Nanobody mutations against a cupin type-2 domain-containing protein

The target is a cupin type-2 domain-containing protein from the Terrabacteria group: MQIDPHTPTTKNPPEQFTGDVWLDRIAFPRDPGQRMVVAKVRFAPGARTAWHSHAHGQTLHIAEGTAWVKSRGGPKVEAHAGQTLYCPPNEQHWHGASADSFMEHLAMLDNADDPATTTTWLEHVTDDEYLTG

The starting nanobody, numbered sequentially along its chain, is: EVQLVESGGGVVQPGRSLRLSCAASGFTVSDYFMHWVRQAPGKGLEWIGWIFGDGITFYNPSLKSLVTISRDDSTNTLYLQMNSLRAEDTAIYYCARDDLRFYSMYLDYWGKGTLVTVSS

All structures and binding effects described here are predicted by computation, and none has been measured.

1. Does Met105Phe make the binder stick better to the target? Prediction: Yes, it improves binding greatly. In the binder's CDR3 loop, Met105 lies against target Arg25 and Phe28 and makes a backbone hydrogen bond to target Asn111. Phe105 keeps all of this and also reaches target Pro29. A rigid aromatic ring plausibly fits the flat faces of these side chains better than flexible methionine does. Nearby, binder Phe102 trades target Trp121 for Lys11 and Pro13. This mutant becomes the reference, the design on which further mutations are made and against which they are judged.

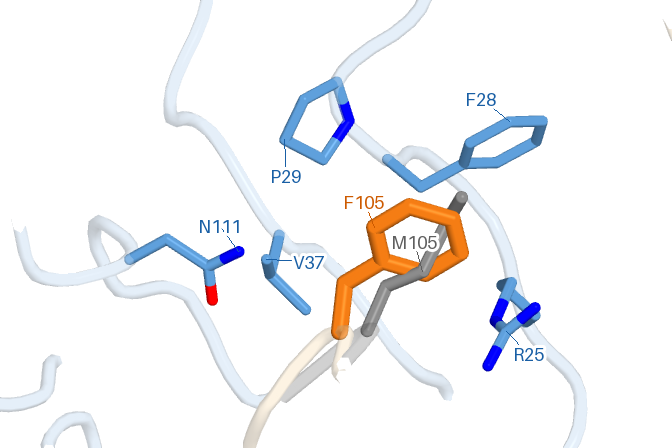
Met105Phe is shown with the old side chain in gray, the new one in orange, and target Arg25, Phe28, Pro29 and Asn111 in blue. Dashes in these pictures mark polar contacts in a single prediction; only those that persist from model to model count as bonds in the text.

2. Should Trp50Lys together with Phe58Lys be avoided? Prediction: Yes, binding drops sharply. In the reference's CDR2, Phe58 rests on target Asp4, Pro5, Phe28 and Arg30, while Trp50 only grazes target Thr7, Pro8 and Phe28. The mutant cannot be placed reliably on the target, so its contacts are unknown. Losing aromatic surface and adding positive charge near target Arg30 could both hurt, but neither mutation can be blamed alone.

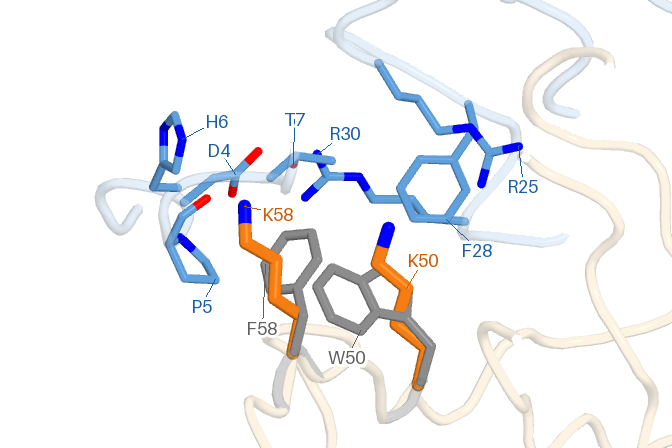
Trp50Lys and Phe58Lys are laid onto the earlier design's pose, beside target Asp4, Pro5, Thr7, Phe28 and Arg30.

3. What happens when the binder carries Phe102Tyr and Tyr106Phe? Prediction: Binding probably deteriorates. Binder Phe102 touches a broad target patch of Lys11, Asn12, Pro13, Phe17, Trp22, Leu23 and Val41, whereas Tyr102 meets only target Trp121. Binder position 106 stays on target Pro115 and Ala116 with either ring. This suggests that the added hydroxyl at 102 suits the partly hydrophobic patch poorly, although the pair does not isolate it.

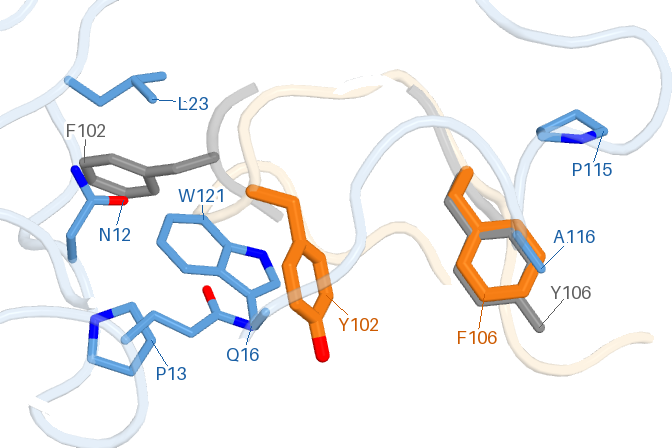
Phe102Tyr and Tyr106Phe appear with target Asn12, Pro13, Leu23, Pro115, Ala116 and Trp121.

4. Does Tyr103Met compromise binding relative to the reference? Prediction: Yes, severely. Tyr103 of CDR3 fills a target pocket lined by Phe17, Val41, His54, His95, His105, Ala107 and Trp121. It hydrogen bonds to target His95 and His105 and makes a backbone hydrogen bond to target Thr119. Methionine retains only target Val41 and Ala107, presumably because it has neither the ring to fill the pocket nor the hydroxyl to engage the histidines.

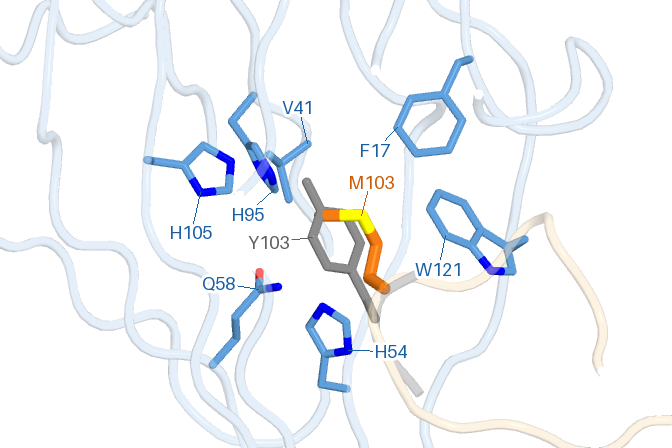
Tyr103Met is shown among target Phe17, Val41, His54, His95, His105 and Trp121.

5. Do Leu100Val and Tyr103Asn give the binder a better hold on the target? Prediction: No, they make binding much worse. Leu100 of CDR3 leans on target Thr10 and Leu23, which the shorter valine hardly reaches. Binder Asn103 loses the tyrosine's hydrogen bonds and only skims target Gln58, Ala107 and Leu109. Both side chains appear too small for their places, and either could account for much of the loss.

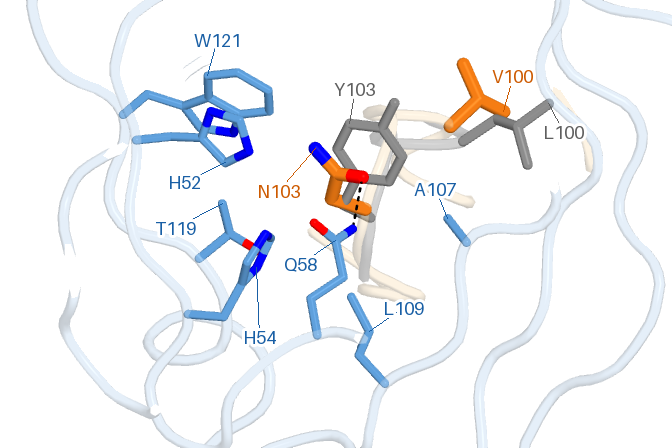
Leu100Val and Tyr103Asn are shown with target His54, Gln58, Ala107, Leu109 and Trp121.

6. Is Ser104Ile a mutation to avoid? Prediction: Yes, binding drops. Ser104 of CDR3 sits against target Thr118. Isoleucine keeps that contact and adds target Pro115 and Ala116, so the contacts alone do not explain the decline. A bulky, branched side chain may be awkward for the loop at this point, even though it touches more of the target.

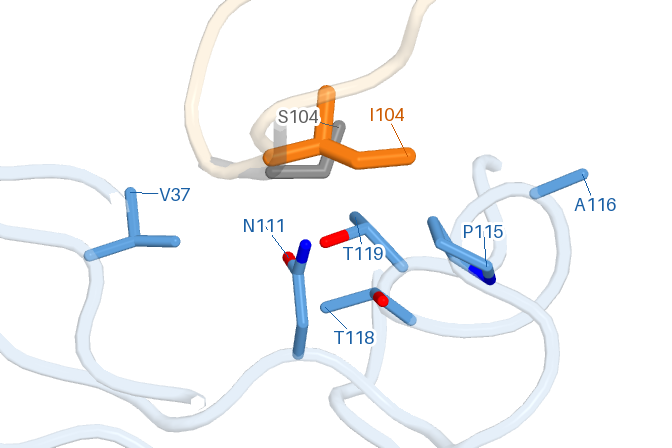
Ser104Ile appears beside target Pro115, Ala116, Thr118 and Thr119.

7. How does binding change with Tyr103Ser and Ser104Met? Prediction: It probably weakens. Binder Ser103 gives up the tyrosine's pocket contacts and merely brushes target Leu23. Binder Met104 exchanges target Thr118 for Val37 and gains a backbone hydrogen bond to target Arg25, while binder Phe102 shifts from target Lys11, Asn12 and Pro13 to Trp121. The new contacts seem insufficient to make up for the missing tyrosine.

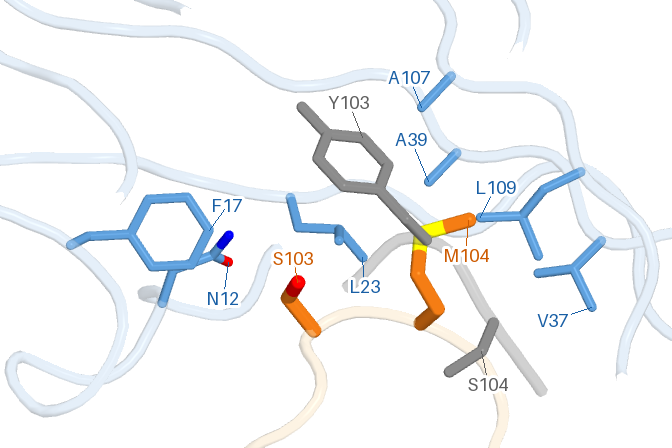
Tyr103Ser and Ser104Met are shown with the old binder laid onto the new pose, near target Phe17, Leu23, Val37 and Ala107.

8. Is binding compromised by Tyr103Leu, compared with the reference? Prediction: Yes, by a wide margin. No dependable bound arrangement emerges, so there are no new contacts to compare. Leucine cannot reproduce the tyrosine's hydrogen bonds to target His95 and His105, and the result suggests that hydrophobic bulk alone does not satisfy this pocket.

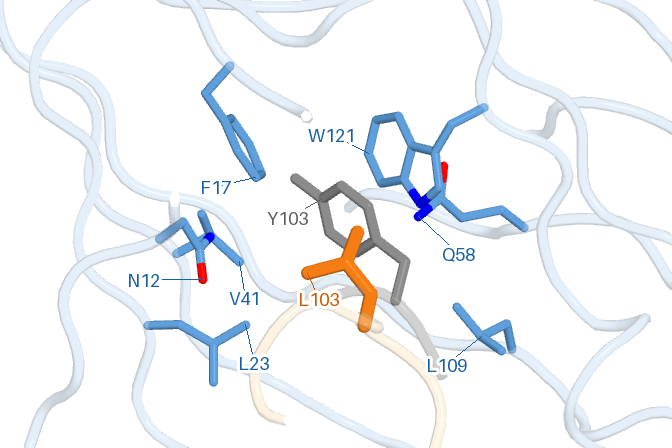
Tyr103Leu is shown with target Phe17, Leu23, Val41, Gln58, Leu109 and Trp121.

9. Does Leu100Thr help the binder stick? Prediction: No, it makes binding far worse. Where leucine rests on target Thr10 and Leu23, threonine makes only glancing contact with target Thr10 and Arg25. Binder Phe102 also loses target Lys11, Asn12 and Pro13, though it picks up Gln16. The longer, nonpolar leucine may both cover target Leu23 and help position the neighboring stretch of CDR3.

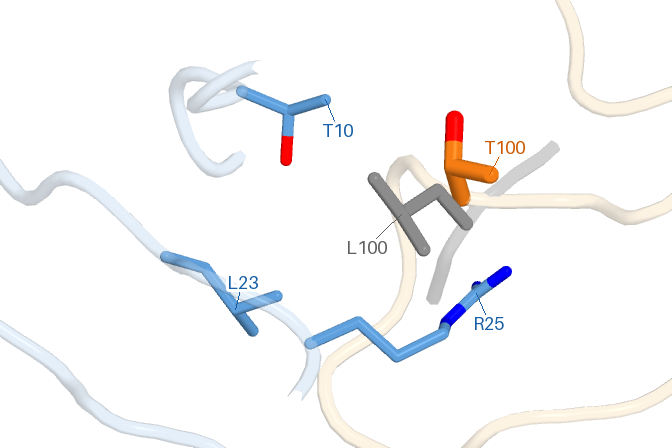
Leu100Thr appears beside target Thr10, Leu23 and Arg25.

10. Should a designer steer clear of Phe105Leu? Prediction: Yes, binding falls. Binder Leu105 still touches target Phe28, but it loses target Arg25 and Pro29 and the backbone hydrogen bond to target Asn111. Leucine preserves the hydrophobic character, so the ring's breadth and flat shape are probably what it lacks.

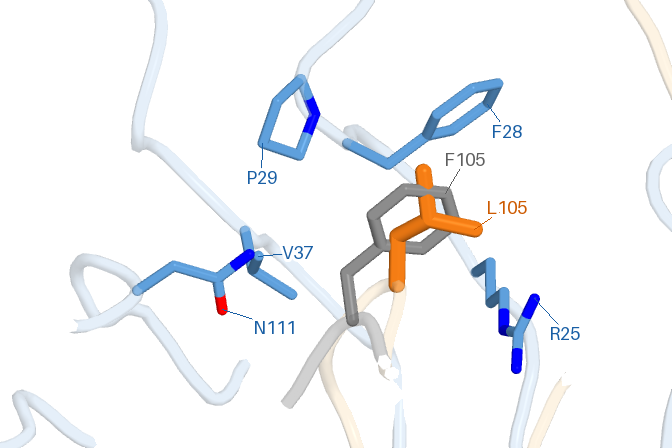
Phe105Leu is shown with target Arg25, Phe28, Pro29, Val37 and Asn111.

11. What becomes of binding when the binder carries Phe105Val? Prediction: It probably deteriorates a great deal. The mutant's position on the target is too uncertain for its contacts to be read. Valine is short and branches next to the backbone, so it is unlikely to span target Arg25, Phe28 and Pro29 as phenylalanine does.

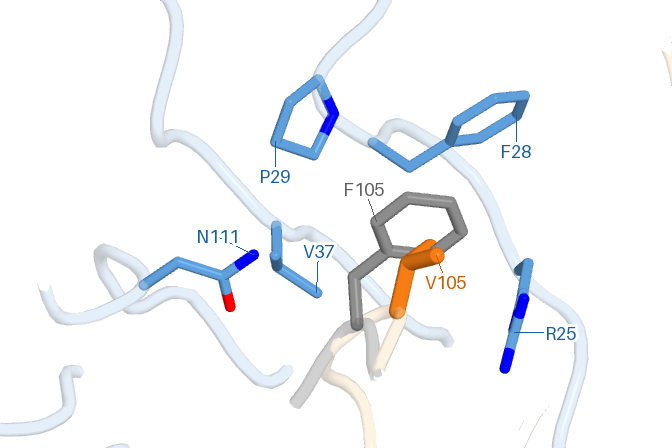
Phe105Val appears with target Arg25, Phe28, Pro29, Val37 and Asn111.

12. Does Phe102Gly weaken binding relative to the reference? Prediction: Yes, it does. Without a side chain, binder position 102 gives up its broad patch, including target Phe17 and Val41, and only lightly touches target Asn12, Gln16 and Leu23. Binder Tyr103 also loses its backbone hydrogen bond to target Thr119. Lost hydrophobic contact and a looser loop are both plausible causes.

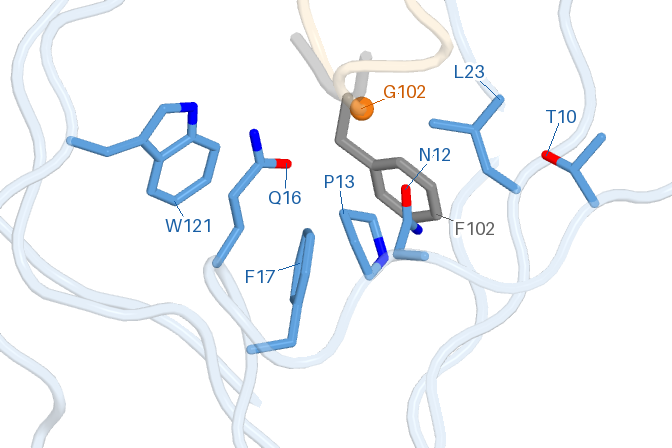
Phe102Gly is shown among target Asn12, Pro13, Gln16, Phe17 and Leu23.

13. Would Ser104Val with Phe105His make the binder hold more tightly? Prediction: No, binding becomes much worse. In the reference, Ser104 meets target Thr118 and Phe105 covers target Arg25, Phe28 and Pro29, but the mutant yields no trustworthy model of the complex. Valine brings branching to 104, as isoleucine does, and histidine puts a smaller, more polar ring at 105. Either may contribute.

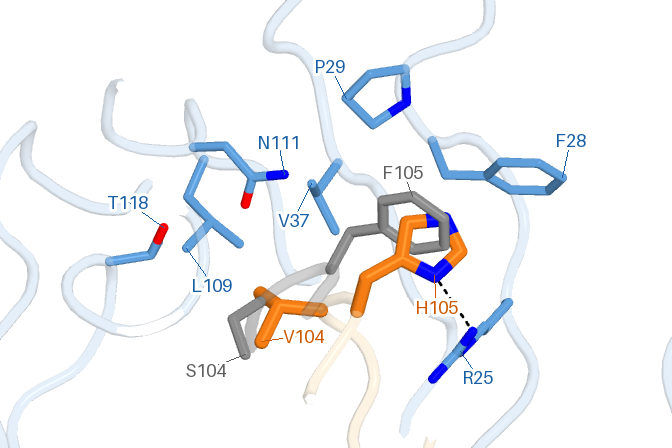
Ser104Val and Phe105His are shown with target Arg25, Phe28, Pro29, Asn111 and Thr118.

14. Should Arg101Gly be avoided? Prediction: No, it boosts binding. Arg101 of CDR3 has no stable contact with the target, and glycine only just reaches target Arg25, so direct contacts do not account for the gain. Glycine may let the loop bend more comfortably, or removing a positive charge near target Arg25 may ease repulsion. This mutant, carrying Met105Phe and Arg101Gly, becomes the reference.

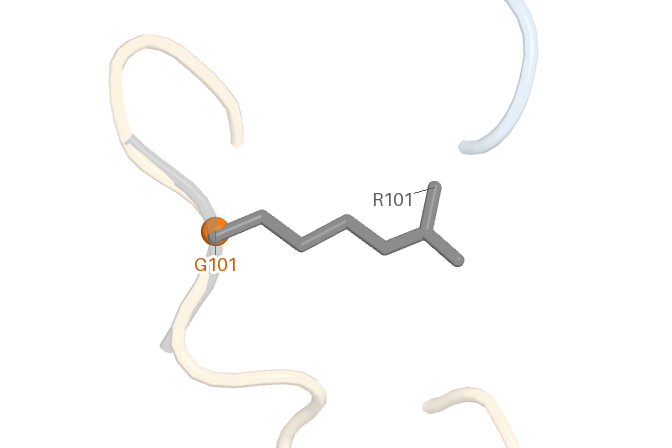
Arg101Gly is shown with no target residue close enough to be drawn.

15. What happens to binding with Phe58Leu and Phe102Val? Prediction: It probably improves. Binder Leu58 keeps target Asp4, Pro5 and Phe28 but lets go of Arg30, and binder Val102 retains only target Phe17 and Leu23 from the ring's wide patch. In CDR2, Trp50 gains contact with target Thr7, Phe52 with target Thr10, and Tyr59 forms a backbone hydrogen bond to target Gln2. Other contacts lapse, including that of binder Phe105 with target Arg25. The smaller side chains may let the binder settle differently, but neither can take the credit alone. Both mutations join the reference.

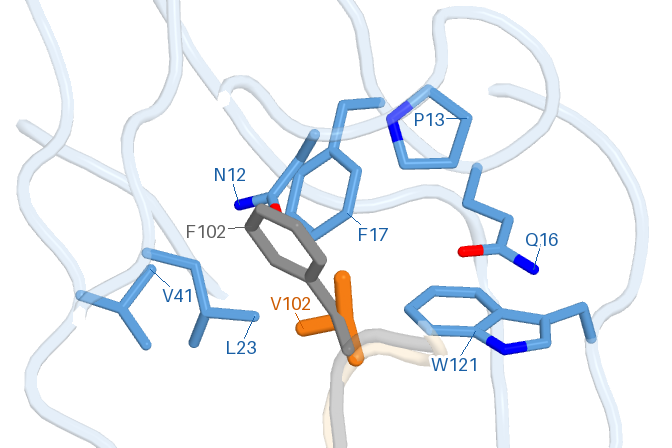
Phe102Val is shown among target Asn12, Pro13, Phe17, Leu23 and Val41.

16. Do Phe33Trp and Leu58Phe compromise binding relative to the reference? Prediction: Yes, heavily. In CDR1, Phe33 touches target Thr7, Thr10 and Arg25, and tryptophan loses the Thr10 contact. Restoring binder Phe58 adds target Gln2 and Arg30 but gives up target Phe28. These modest shifts do not readily explain so large a loss. The bigger ring at 33 may fit poorly, though its effect cannot be separated from the reversal at 58.

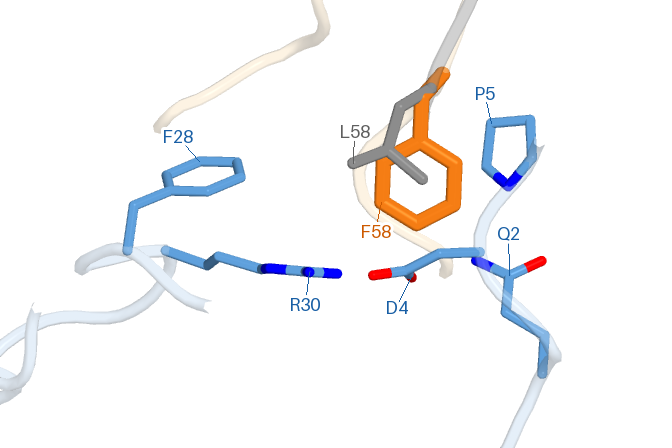
Leu58Phe appears beside target Gln2, Asp4, Pro5, Phe28 and Arg30.

The best design overall is mutant 15, which carries Phe58Leu, Arg101Gly, Phe102Val and Met105Phe and is predicted to bind far better than the starting nanobody: EVQLVESGGGVVQPGRSLRLSCAASGFTVSDYFMHWVRQAPGKGLEWIGWIFGDGITLYNPSLKSLVTISRDDSTNTLYLQMNSLRAEDTAIYYCARDDLGVYSFYLDYWGKGTLVTVSS

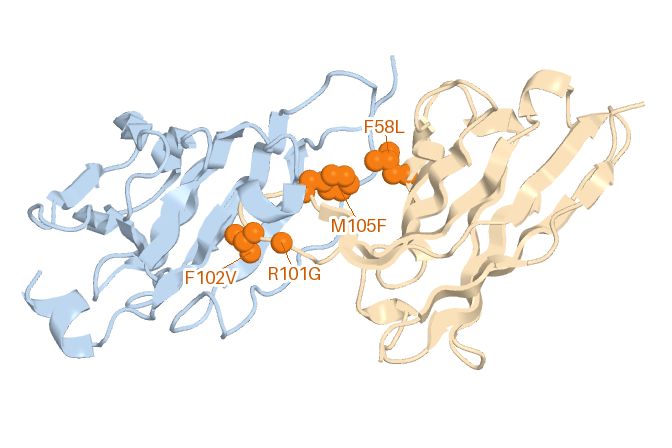
The whole final complex is shown with the target in pale blue, the binder in pale orange and the side chains that differ from the start as orange spheres.

What does this target want from a binder? The predictions favor an interface centered on CDR3. They favor tyrosine at binder position 103, with its ring in the histidine-lined pocket and its hydroxyl bonded to target His95 and His105. They also favor phenylalanine at 105 against target Phe28 and Pro29, leucine at 100, a small serine at 104 and glycine at 101. Binder position 102 appears to need a hydrophobic side chain on target Phe17 and Leu23, and valine serves well when paired with leucine at 58.

Around this core, the modelled binder sets Phe33, Trp47, Trp50, Phe52 and Leu58 against the target's N-terminal stretch and its Arg25 to Arg30 segment. Binder Asp98 forms a salt bridge with target Arg25, and binder Tyr106 covers target Pro115 and Ala116, though none of these supporting positions is tested alone.

In the binder, the predictions argue against replacing Tyr103, shortening Leu100, putting an aliphatic side chain at 105, placing isoleucine at 104 or stripping 102 to glycine. They also disfavor lysines at 50 and 58 together, and Trp33 combined with Phe58. Touching more of the target does not by itself improve predicted binding, and the fit of each side chain appears to matter more.